# Side-chain swaps in a nanobody modelled against a DUF559 domain-containing protein

The target is a DUF559 domain-containing protein from Patulibacter: MHRTASEFERQLLTLVREHGLPLPLVNEIVLGFEVDFLWPDAGLVVEADGERWHAGDDRRRRDRQRDAALVAAGLTVLRIGWHQLTETPLTLVEQLRARLLPSSGLRRA

The starting nanobody, numbered sequentially like the target, is: DVQLQESGGGLVQAGGSLRLSCAASGSLLKYIYVGWWRQAPGKEREFVARITRRGATNLADSVKGRFTISIDSAENTLALQMNRLKPEDTAVYYCFALGSGMYWGQGTQVTVSS

Predicted starting complex, target first:
């Protein structure tokens, strides 16, 4: 299987749908950045960490600057790699559920 | 690019109320968020409130229970109702819209006297 941005998108959307989570906006332009997934009501951005052979320090610096700009605008940024999606998907679902469906202090079992 | 114009600022006594409005040159509903930030003299700009197209709101802890944000889609205006105002609410209030970029109004002064 070829691990591409499109395949990550498909698998994440499948996981979200299968577990009854709200659907995100995909590839939305925010502050001049194309973000992979955005849940506007929750203020959550999810970015695929898809490259295994990484760019140098300049790319990591730009990623940190991009994240800082999104955070400064009041958004939470979560980076998710293929390992989380394929090997620990239920843990990922619970991370997303906690951010997308926060309780008001009351939690149903 | 959207043009944003604030109105409704002014001088009010502590405990009073004020309603800010923001008119936009294009539909506010095309933006991911619209809302308000404020800046007191010598301080960094701080988040006040935002609202999404679906009506979900988020307010800063310092204004929760006192401020309400809303969109009037018929008039294409964003409003901030500010109740029980305190001197520390004194600031220039900026309307903002967030989408592909972040767009700001010119600001309106709110001054709360004791």
């Amino acid at each position: 299987m070829h691990r591409t941005a499109s395949e990550f998108e498909r698998q994440l959307l499948t996981l979200v749908r299968e577990h009854g989570l709200p659907l995100p906006l995909v590839n939305e332009i925010v502050l001049g950045f194309e973000v992979d997934f955005l849940w506007p009501d929750a203020g959550l951005v999810v970015e695929a960490d898809g490259e295994r052979w990484h760019a140098g320090d300049d790319r990591r610096r730009r990623d940190r600057q991009r994240d800082a700009a999104l955070v400064a605008a009041g958004l939470t940024v979560l980076r998710i790699g293929w390992h989380q999606l394929t090997e620990t998907p239920l843990t990922l679902v619970e991370q997303l559920r906690a951010r997308l469906l926060p309780s008001s202090g009351l939690r149903r079992a | 690019d959207v043009q944003l114009q604030e109105s409704g600022g002014g001088l009010v006594q502590a405990g009073g109320s004020l309603r800010l409005s923001c008119a936009a040159s294009g539909s506010l509903l095309k933006y991911i968020y619209v809302g308000w930030w404020r800046q007191a003299p010598g301080k960094e700009r701080e988040f006040v409130a935002r609202i999404t197209r679906r009506g979900a709101t988020n307010l800063a802890d310092s204004v929760k229970g006192r401020f309400t944000i809303s969109i009037d889609s018929a008039e294409n205006t964003l409003a901030l109702q500010m109740n029980r105002l305190k001197p520390e609410d004194t600031a220039v209030y900026y309307c903002f819209a967030l989408g592909s970029g972040m767009y700001w109004g010119q600001g309106t002064q709110v001054t709360v006297s004791s």

All structures here are predicted, and every binding outcome is computed from them rather than measured.

Trial 1. Two CDR2 swaps take arginine 50 to lysine and threonine 52 to leucine. Arg50 hydrogen-bonds to the backbone of target Gly74, while Thr52 touches target Pro40 and hydrogen-bonds to Asp41. The result is a large predicted loss. No reliable binding mode emerges. Lysine is shorter than arginine and leucine has no hydroxyl, so either bond may have failed.

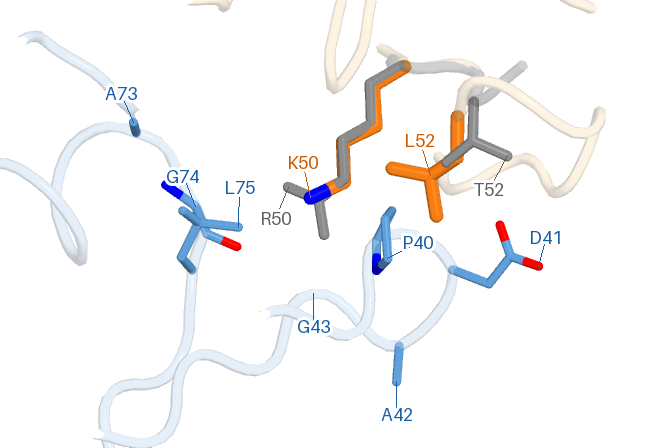
Arginine 50 to lysine and threonine 52 to leucine, overlaid on the parent pose near target Pro40, Asp41 and Gly74, with old side chains gray, new ones orange and target residues blue. The close-ups each come from a single predicted structure, whose polar contacts are dashed; the text goes by what most predictions agree on, which may be fewer bonds.

Trial 2. In CDR2, threonine 57, which has no stable target contact, changes to tyrosine. Computed binding is essentially unchanged, and the parent sequence stays. The ring lies against the target's Arg107, Arg108 and Ala109, and binder Gly55 gains a backbone hydrogen bond to Ala109. Binder Arg54, however, now sits near target Arg108, and repulsion may cancel the benefit.

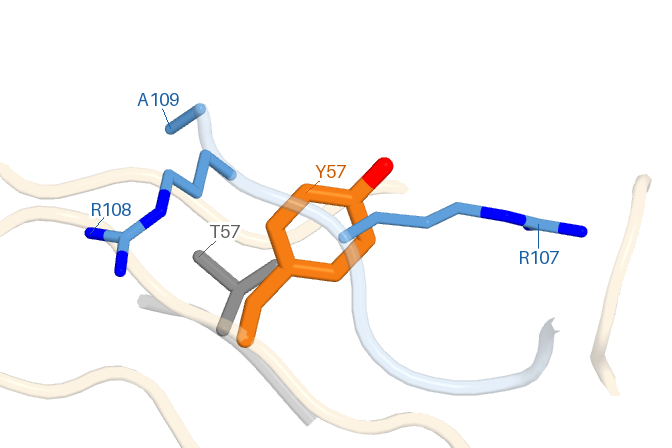
Threonine 57 to tyrosine, beside target Arg107, Arg108 and Ala109.

Trial 3. Threonine 57 to tyrosine is paired with arginine 54 to threonine, which replaces a salt bridge to target Asp41. Predicted affinity increases, and both swaps enter the parent sequence. Thr54 hydrogen-bonds to Asp41 and, through its backbone, to target Arg108, while Tyr57 adds a backbone bond to target Arg107. Since tyrosine alone is neutral, Thr54 makes the difference, probably by engaging the acid without repelling the arginine.

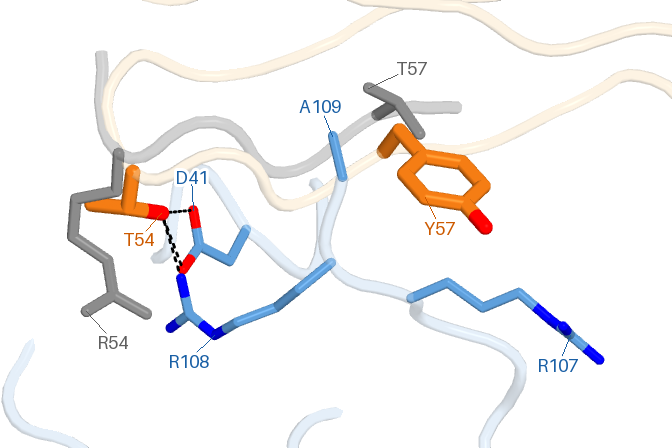
Arginine 54 to threonine and threonine 57 to tyrosine, with target Asp41 and Arg107 to Ala109.

Trial 4. The swaps are tyrosine 33 to phenylalanine in CDR1 and glycine 101 to arginine in CDR3. Tyr33 hydrogen-bonds to the target backbone at Pro40 and Gly43 and touches Leu75; Gly101 grazes target Leu31. Predicted binding is stronger, so both are carried forward. Phe33 rests against Gly43 and Leu75, Arg101 only brushes Leu31, and binder Met102 reaches target Ala73. The hydroxyl appears dispensable, but neither swap can take sole credit.

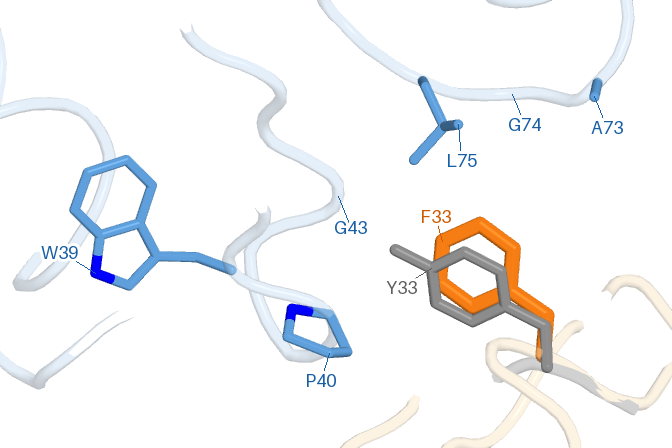
Tyrosine 33 to phenylalanine, near target Pro40, Gly43 and Leu75.

Trial 5. Two reversions take tyrosine 57 to threonine and arginine 101 to glycine. Tyr57 covers target Arg107 to Ala109, whereas Arg101 hardly meets target Leu31. Computed binding goes down. Neither replacement holds a steady contact, and binder Thr54 and Gly55 lose hydrogen bonds to target Arg108 and Ala109. The ring may steady this end of the target, although the two swaps are confounded.

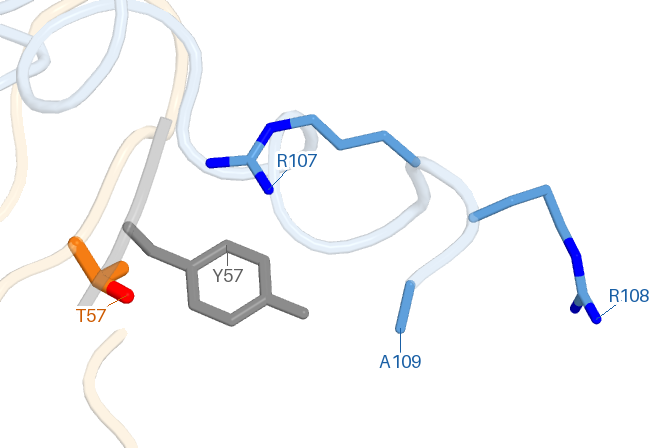
Tyrosine 57 to threonine, beside target Arg107, Arg108 and Ala109.

Trial 6. Isoleucine 32 to leucine alters a CDR1 side chain nestled against target Val30, Leu38 and Pro40. The swap is predicted to be harmful. Leu32 keeps Leu38 but trades Val30 and Pro40 for target Glu28. Because the two residues are isomers, shape is the likely cause: branching close to the backbone seems to fit this nonpolar patch better.

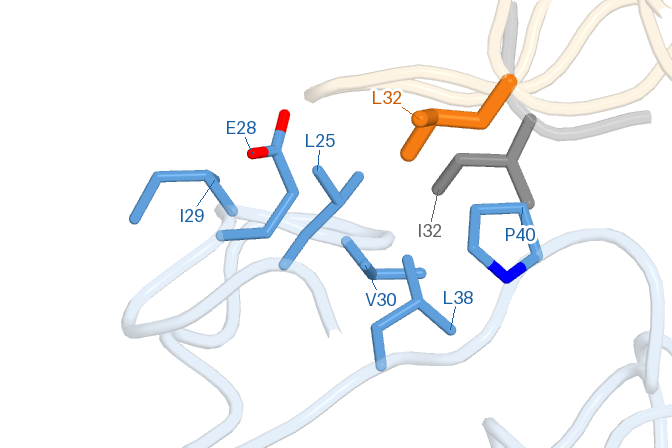
Isoleucine 32 to leucine, among target Glu28, Val30, Leu38 and Pro40.

Trial 7. Tyrosine 57 to serine accompanies arginine 101 to leucine, replacing the ring on target Arg107 to Ala109 and a marginal contact with target Leu31. Predicted affinity decreases. Neither new residue engages the target consistently, and the nanobody shifts, taking its Ile32 off target Val30 and Leu38. As in trial 5, a small residue at 57 may leave too little support, though position 101 could contribute.

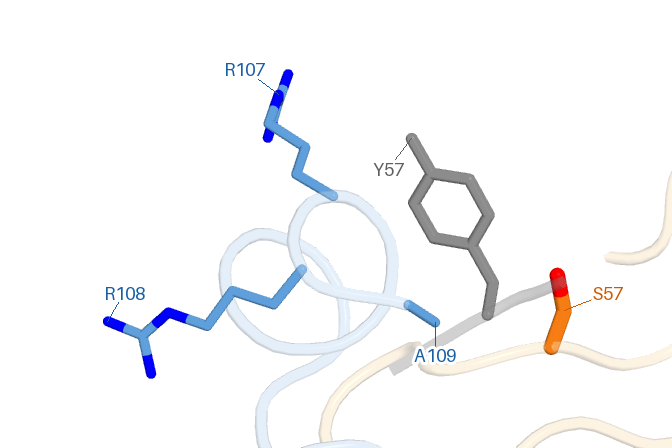
Tyrosine 57 to serine, beside target Arg107, Arg108 and Ala109.

Trial 8. A single swap, threonine 54 to arginine, replaces a residue hydrogen-bonded to target Asp41 and Arg108. Predicted binding is weaker. Arg54 recovers its salt bridge with Asp41 but again brings positive charge close to Arg108. Between these opposite charges, a short, neutral polar residue is apparently worth more than an ion pair.

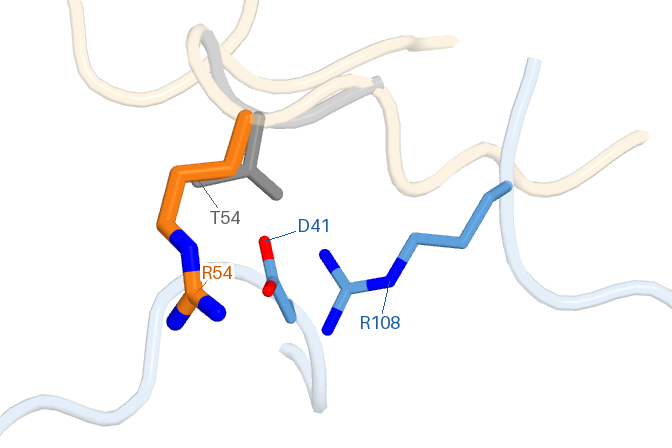
Threonine 54 to arginine, with target Asp41 and Arg108.

Trial 9. Alanine 56 to glycine in CDR2 is combined with glycine 99 to aspartate in CDR3. Ala56 touches target Asp41 and Arg108, and Gly99 shares a backbone hydrogen bond with target Leu31. Computed binding goes down sharply. Gly56 only skims Asp41, while Asp99 loses the backbone bond and brushes target Ile29 and Val30. The missing methyl or a charge beside nonpolar residues could be responsible.

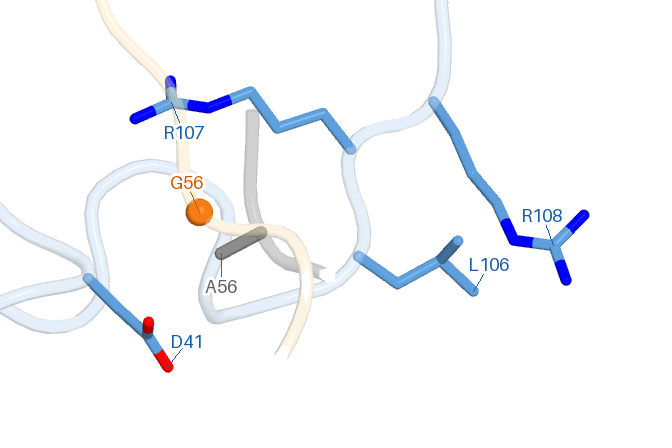
Alanine 56 to glycine, near target Asp41, Arg107 and Arg108.

Trial 10. Alanine 56 to glycine now comes with leucine 98 to glycine. Ala56 meets target Asp41 and Arg108, and Leu98, in CDR3, lies against target Val30, Leu31 and Ala73. A large predicted loss follows. The complex has no dependable pose. Removing leucine plausibly empties a hydrophobic contact, and two new glycines may loosen the loops, but their shares are unknown.

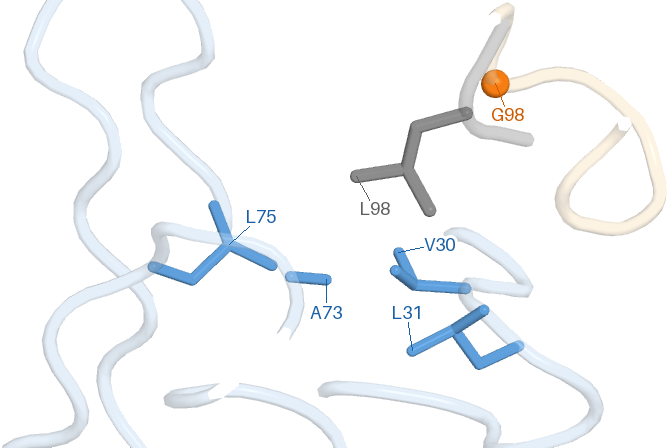
Leucine 98 to glycine, overlaid on the parent pose near target Val30, Leu31 and Ala73.

Trial 11. The swaps are threonine 54 to arginine and arginine 101 to alanine. Thr54 links target Asp41 and Arg108, while Arg101 just reaches target Leu31. Together they are predicted to be harmful. Arg54 again pairs with Asp41 next to the like-charged Arg108, and Ala101 remains peripheral. Trial 8 shows that Arg54 suffices for a loss, so little is learned about position 101.

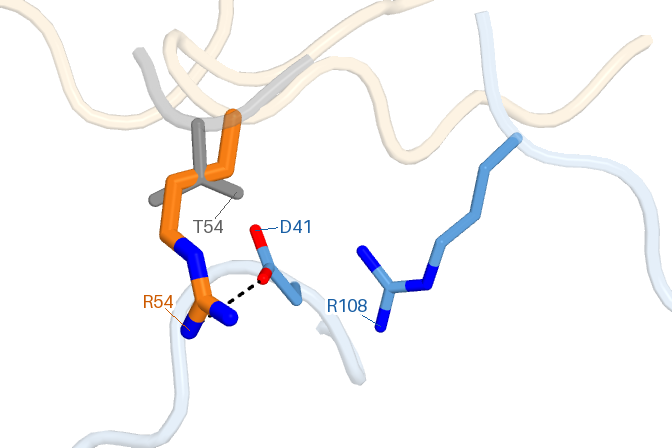
Threonine 54 to arginine, with target Asp41 and Arg108.

Trial 12. In CDR3, serine 100 to isoleucine changes a residue whose backbone hydrogen-bonds to target Leu31 and Gly32. The swap brings a predicted loss. Ile100 keeps both bonds and adds contact with target Ile29, so the contacts do not explain the result. A bulky, branched side chain might strain the loop.

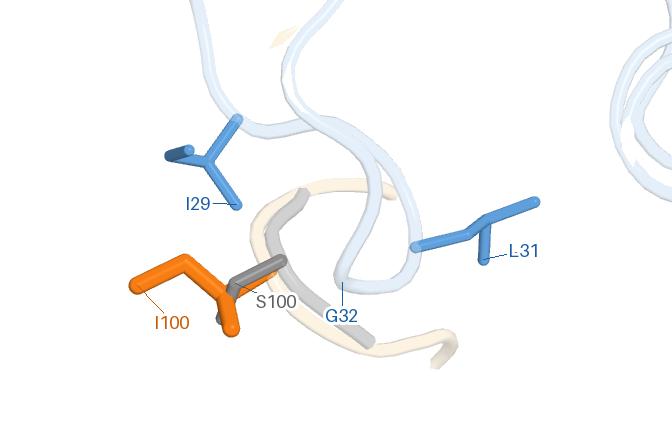
Serine 100 to isoleucine, beside target Ile29, Leu31 and Gly32.

Trial 13. Isoleucine 32 to tyrosine places a ring at the position touching target Val30, Leu38 and Pro40. Predicted affinity decreases. Tyr32 retains Val30 and Leu38, reaches target Leu25 and hydrogen-bonds to Glu28, but loses Pro40. Binder Tyr57 also loses its backbone bond to target Arg107. Like leucine, tyrosine extends toward Glu28, perhaps at the expense of the overall fit.

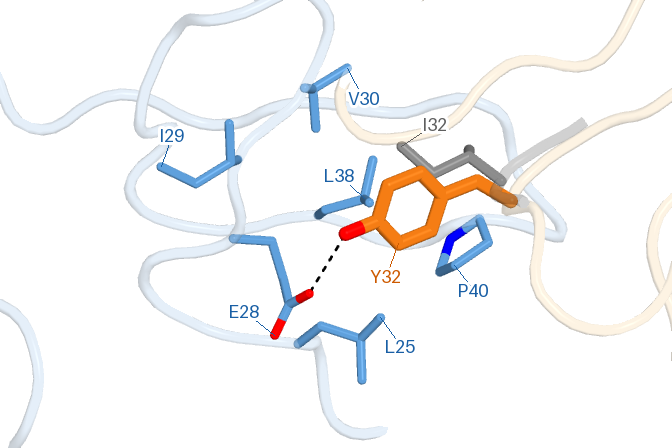
Isoleucine 32 to tyrosine, among target Leu25, Glu28, Val30, Leu38 and Pro40.

Trial 14. Asparagine 58 to valine alters a CDR2 residue in glancing contact with target Asp41 and Gly105. Computed binding goes up, and Val58 joins the parent sequence. It only grazes target Leu106, so direct contact explains little. Binder Lys64 no longer lies near target Arg107, but that also happens in several losing trials. Valine's preference for extended backbone may help to brace CDR2.

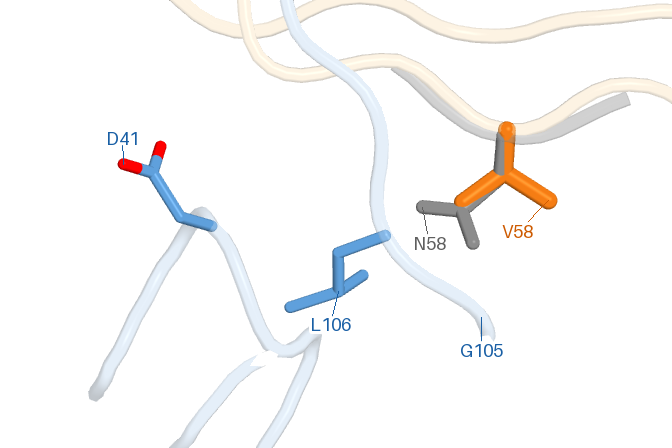
Asparagine 58 to valine, near target Asp41, Gly105 and Leu106.

Trial 15. Arginine 50 to leucine and alanine 56 to leucine replace, respectively, a hydrogen bond to the backbone of target Gly74 and a contact with target Asp41. Predicted binding is much weaker. No convincing placement is found. Leu50 cannot make that bond, and Leu56 may crowd the acid. The shared result with trial 1 points to Arg50, although neither trial isolates it.

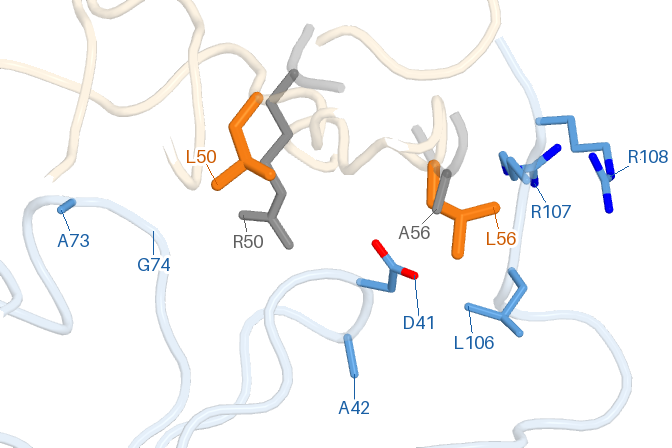
Arginine 50 to leucine and alanine 56 to leucine, near target Asp41, Gly74 and Arg108.

Trial 16. Glycine 99 to methionine adds a side chain where the binder's backbone hydrogen-bonds to target Leu31. Predicted affinity decreases steeply. That bond survives, and although binder Thr54 loses its backbone bond to target Arg108, the contacts hardly account for so large a change. Together with trial 9, this suggests that position 99 needs glycine's small size or conformational freedom.

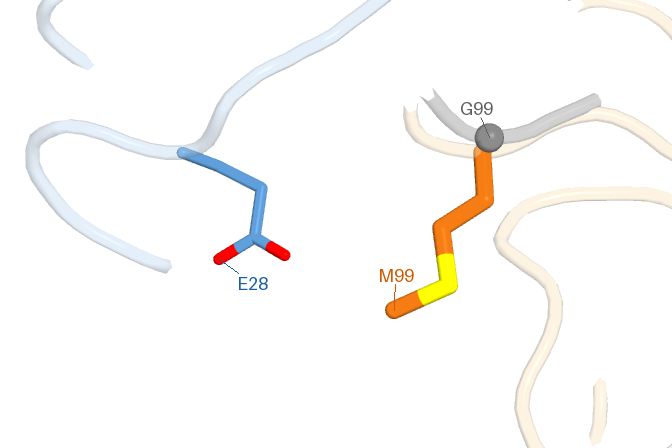
Glycine 99 to methionine, with target Glu28.

Trial 17. In CDR2, glycine 55 to lysine changes a residue sharing a backbone hydrogen bond with target Ala109. The swap is predicted to be harmless but offers no gain, and it is not kept. Lys55 loses the bond and only brushes target Arg108 and Ala109, suggesting that this bond at the chain's end contributes little.

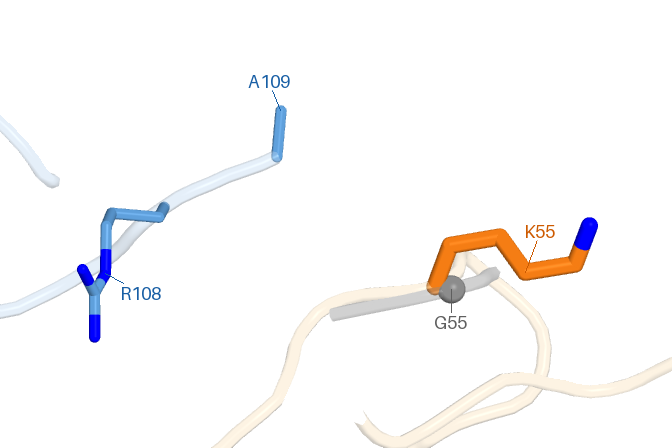
Glycine 55 to lysine, beside target Arg108 and Ala109.

The best design comes from trial 14 and carries Phe33, Thr54, Tyr57, Val58 and Arg101. It shows a large predicted gain over the start, with moderate confidence in the modelled interface. Its sequence is: DVQLQESGGGLVQAGGSLRLSCAASGSLLKYIFVGWWRQAPGKEREFVARITRTGAYVLADSVKGRFTISIDSAENTLALQMNRLKPEDTAVYYCFALGSRMYWGQGTQVTVSS

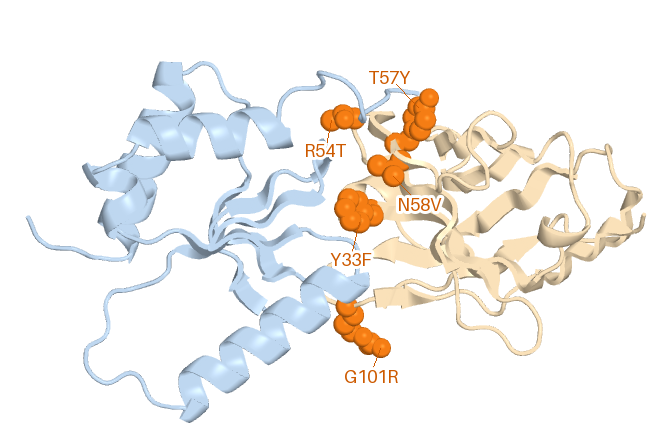
The final complex, with the target pale blue, the binder pale orange and side chains that differ from the start as orange spheres.

Against this target, the predictions favor well-fitted nonpolar side chains: binder Ile32 on target Val30 and Leu38, Phe33 on target Gly43 and Leu75, and Leu98 on target Val30, Leu31 and Ala73. CDR3 does best with Gly99 and Ser100, whose backbones bond to the target's Leu31–Gly32 loop. In CDR2, they favor small, neutral residues around target Asp41 (Thr52, Thr54 and Ala56), Arg50 reaching the backbone of target Gly74, an aromatic ring at 57 along target Arg107 to Ala109, and valine at 58. Support for binder positions 33, 50, 52, 56 and 98 comes only from paired swaps, and the role of Arg101 is unresolved. The predictions disfavor positive charge at 54, added bulk at 99 or 100, and leucine or tyrosine at 32, even when such swaps create new contacts.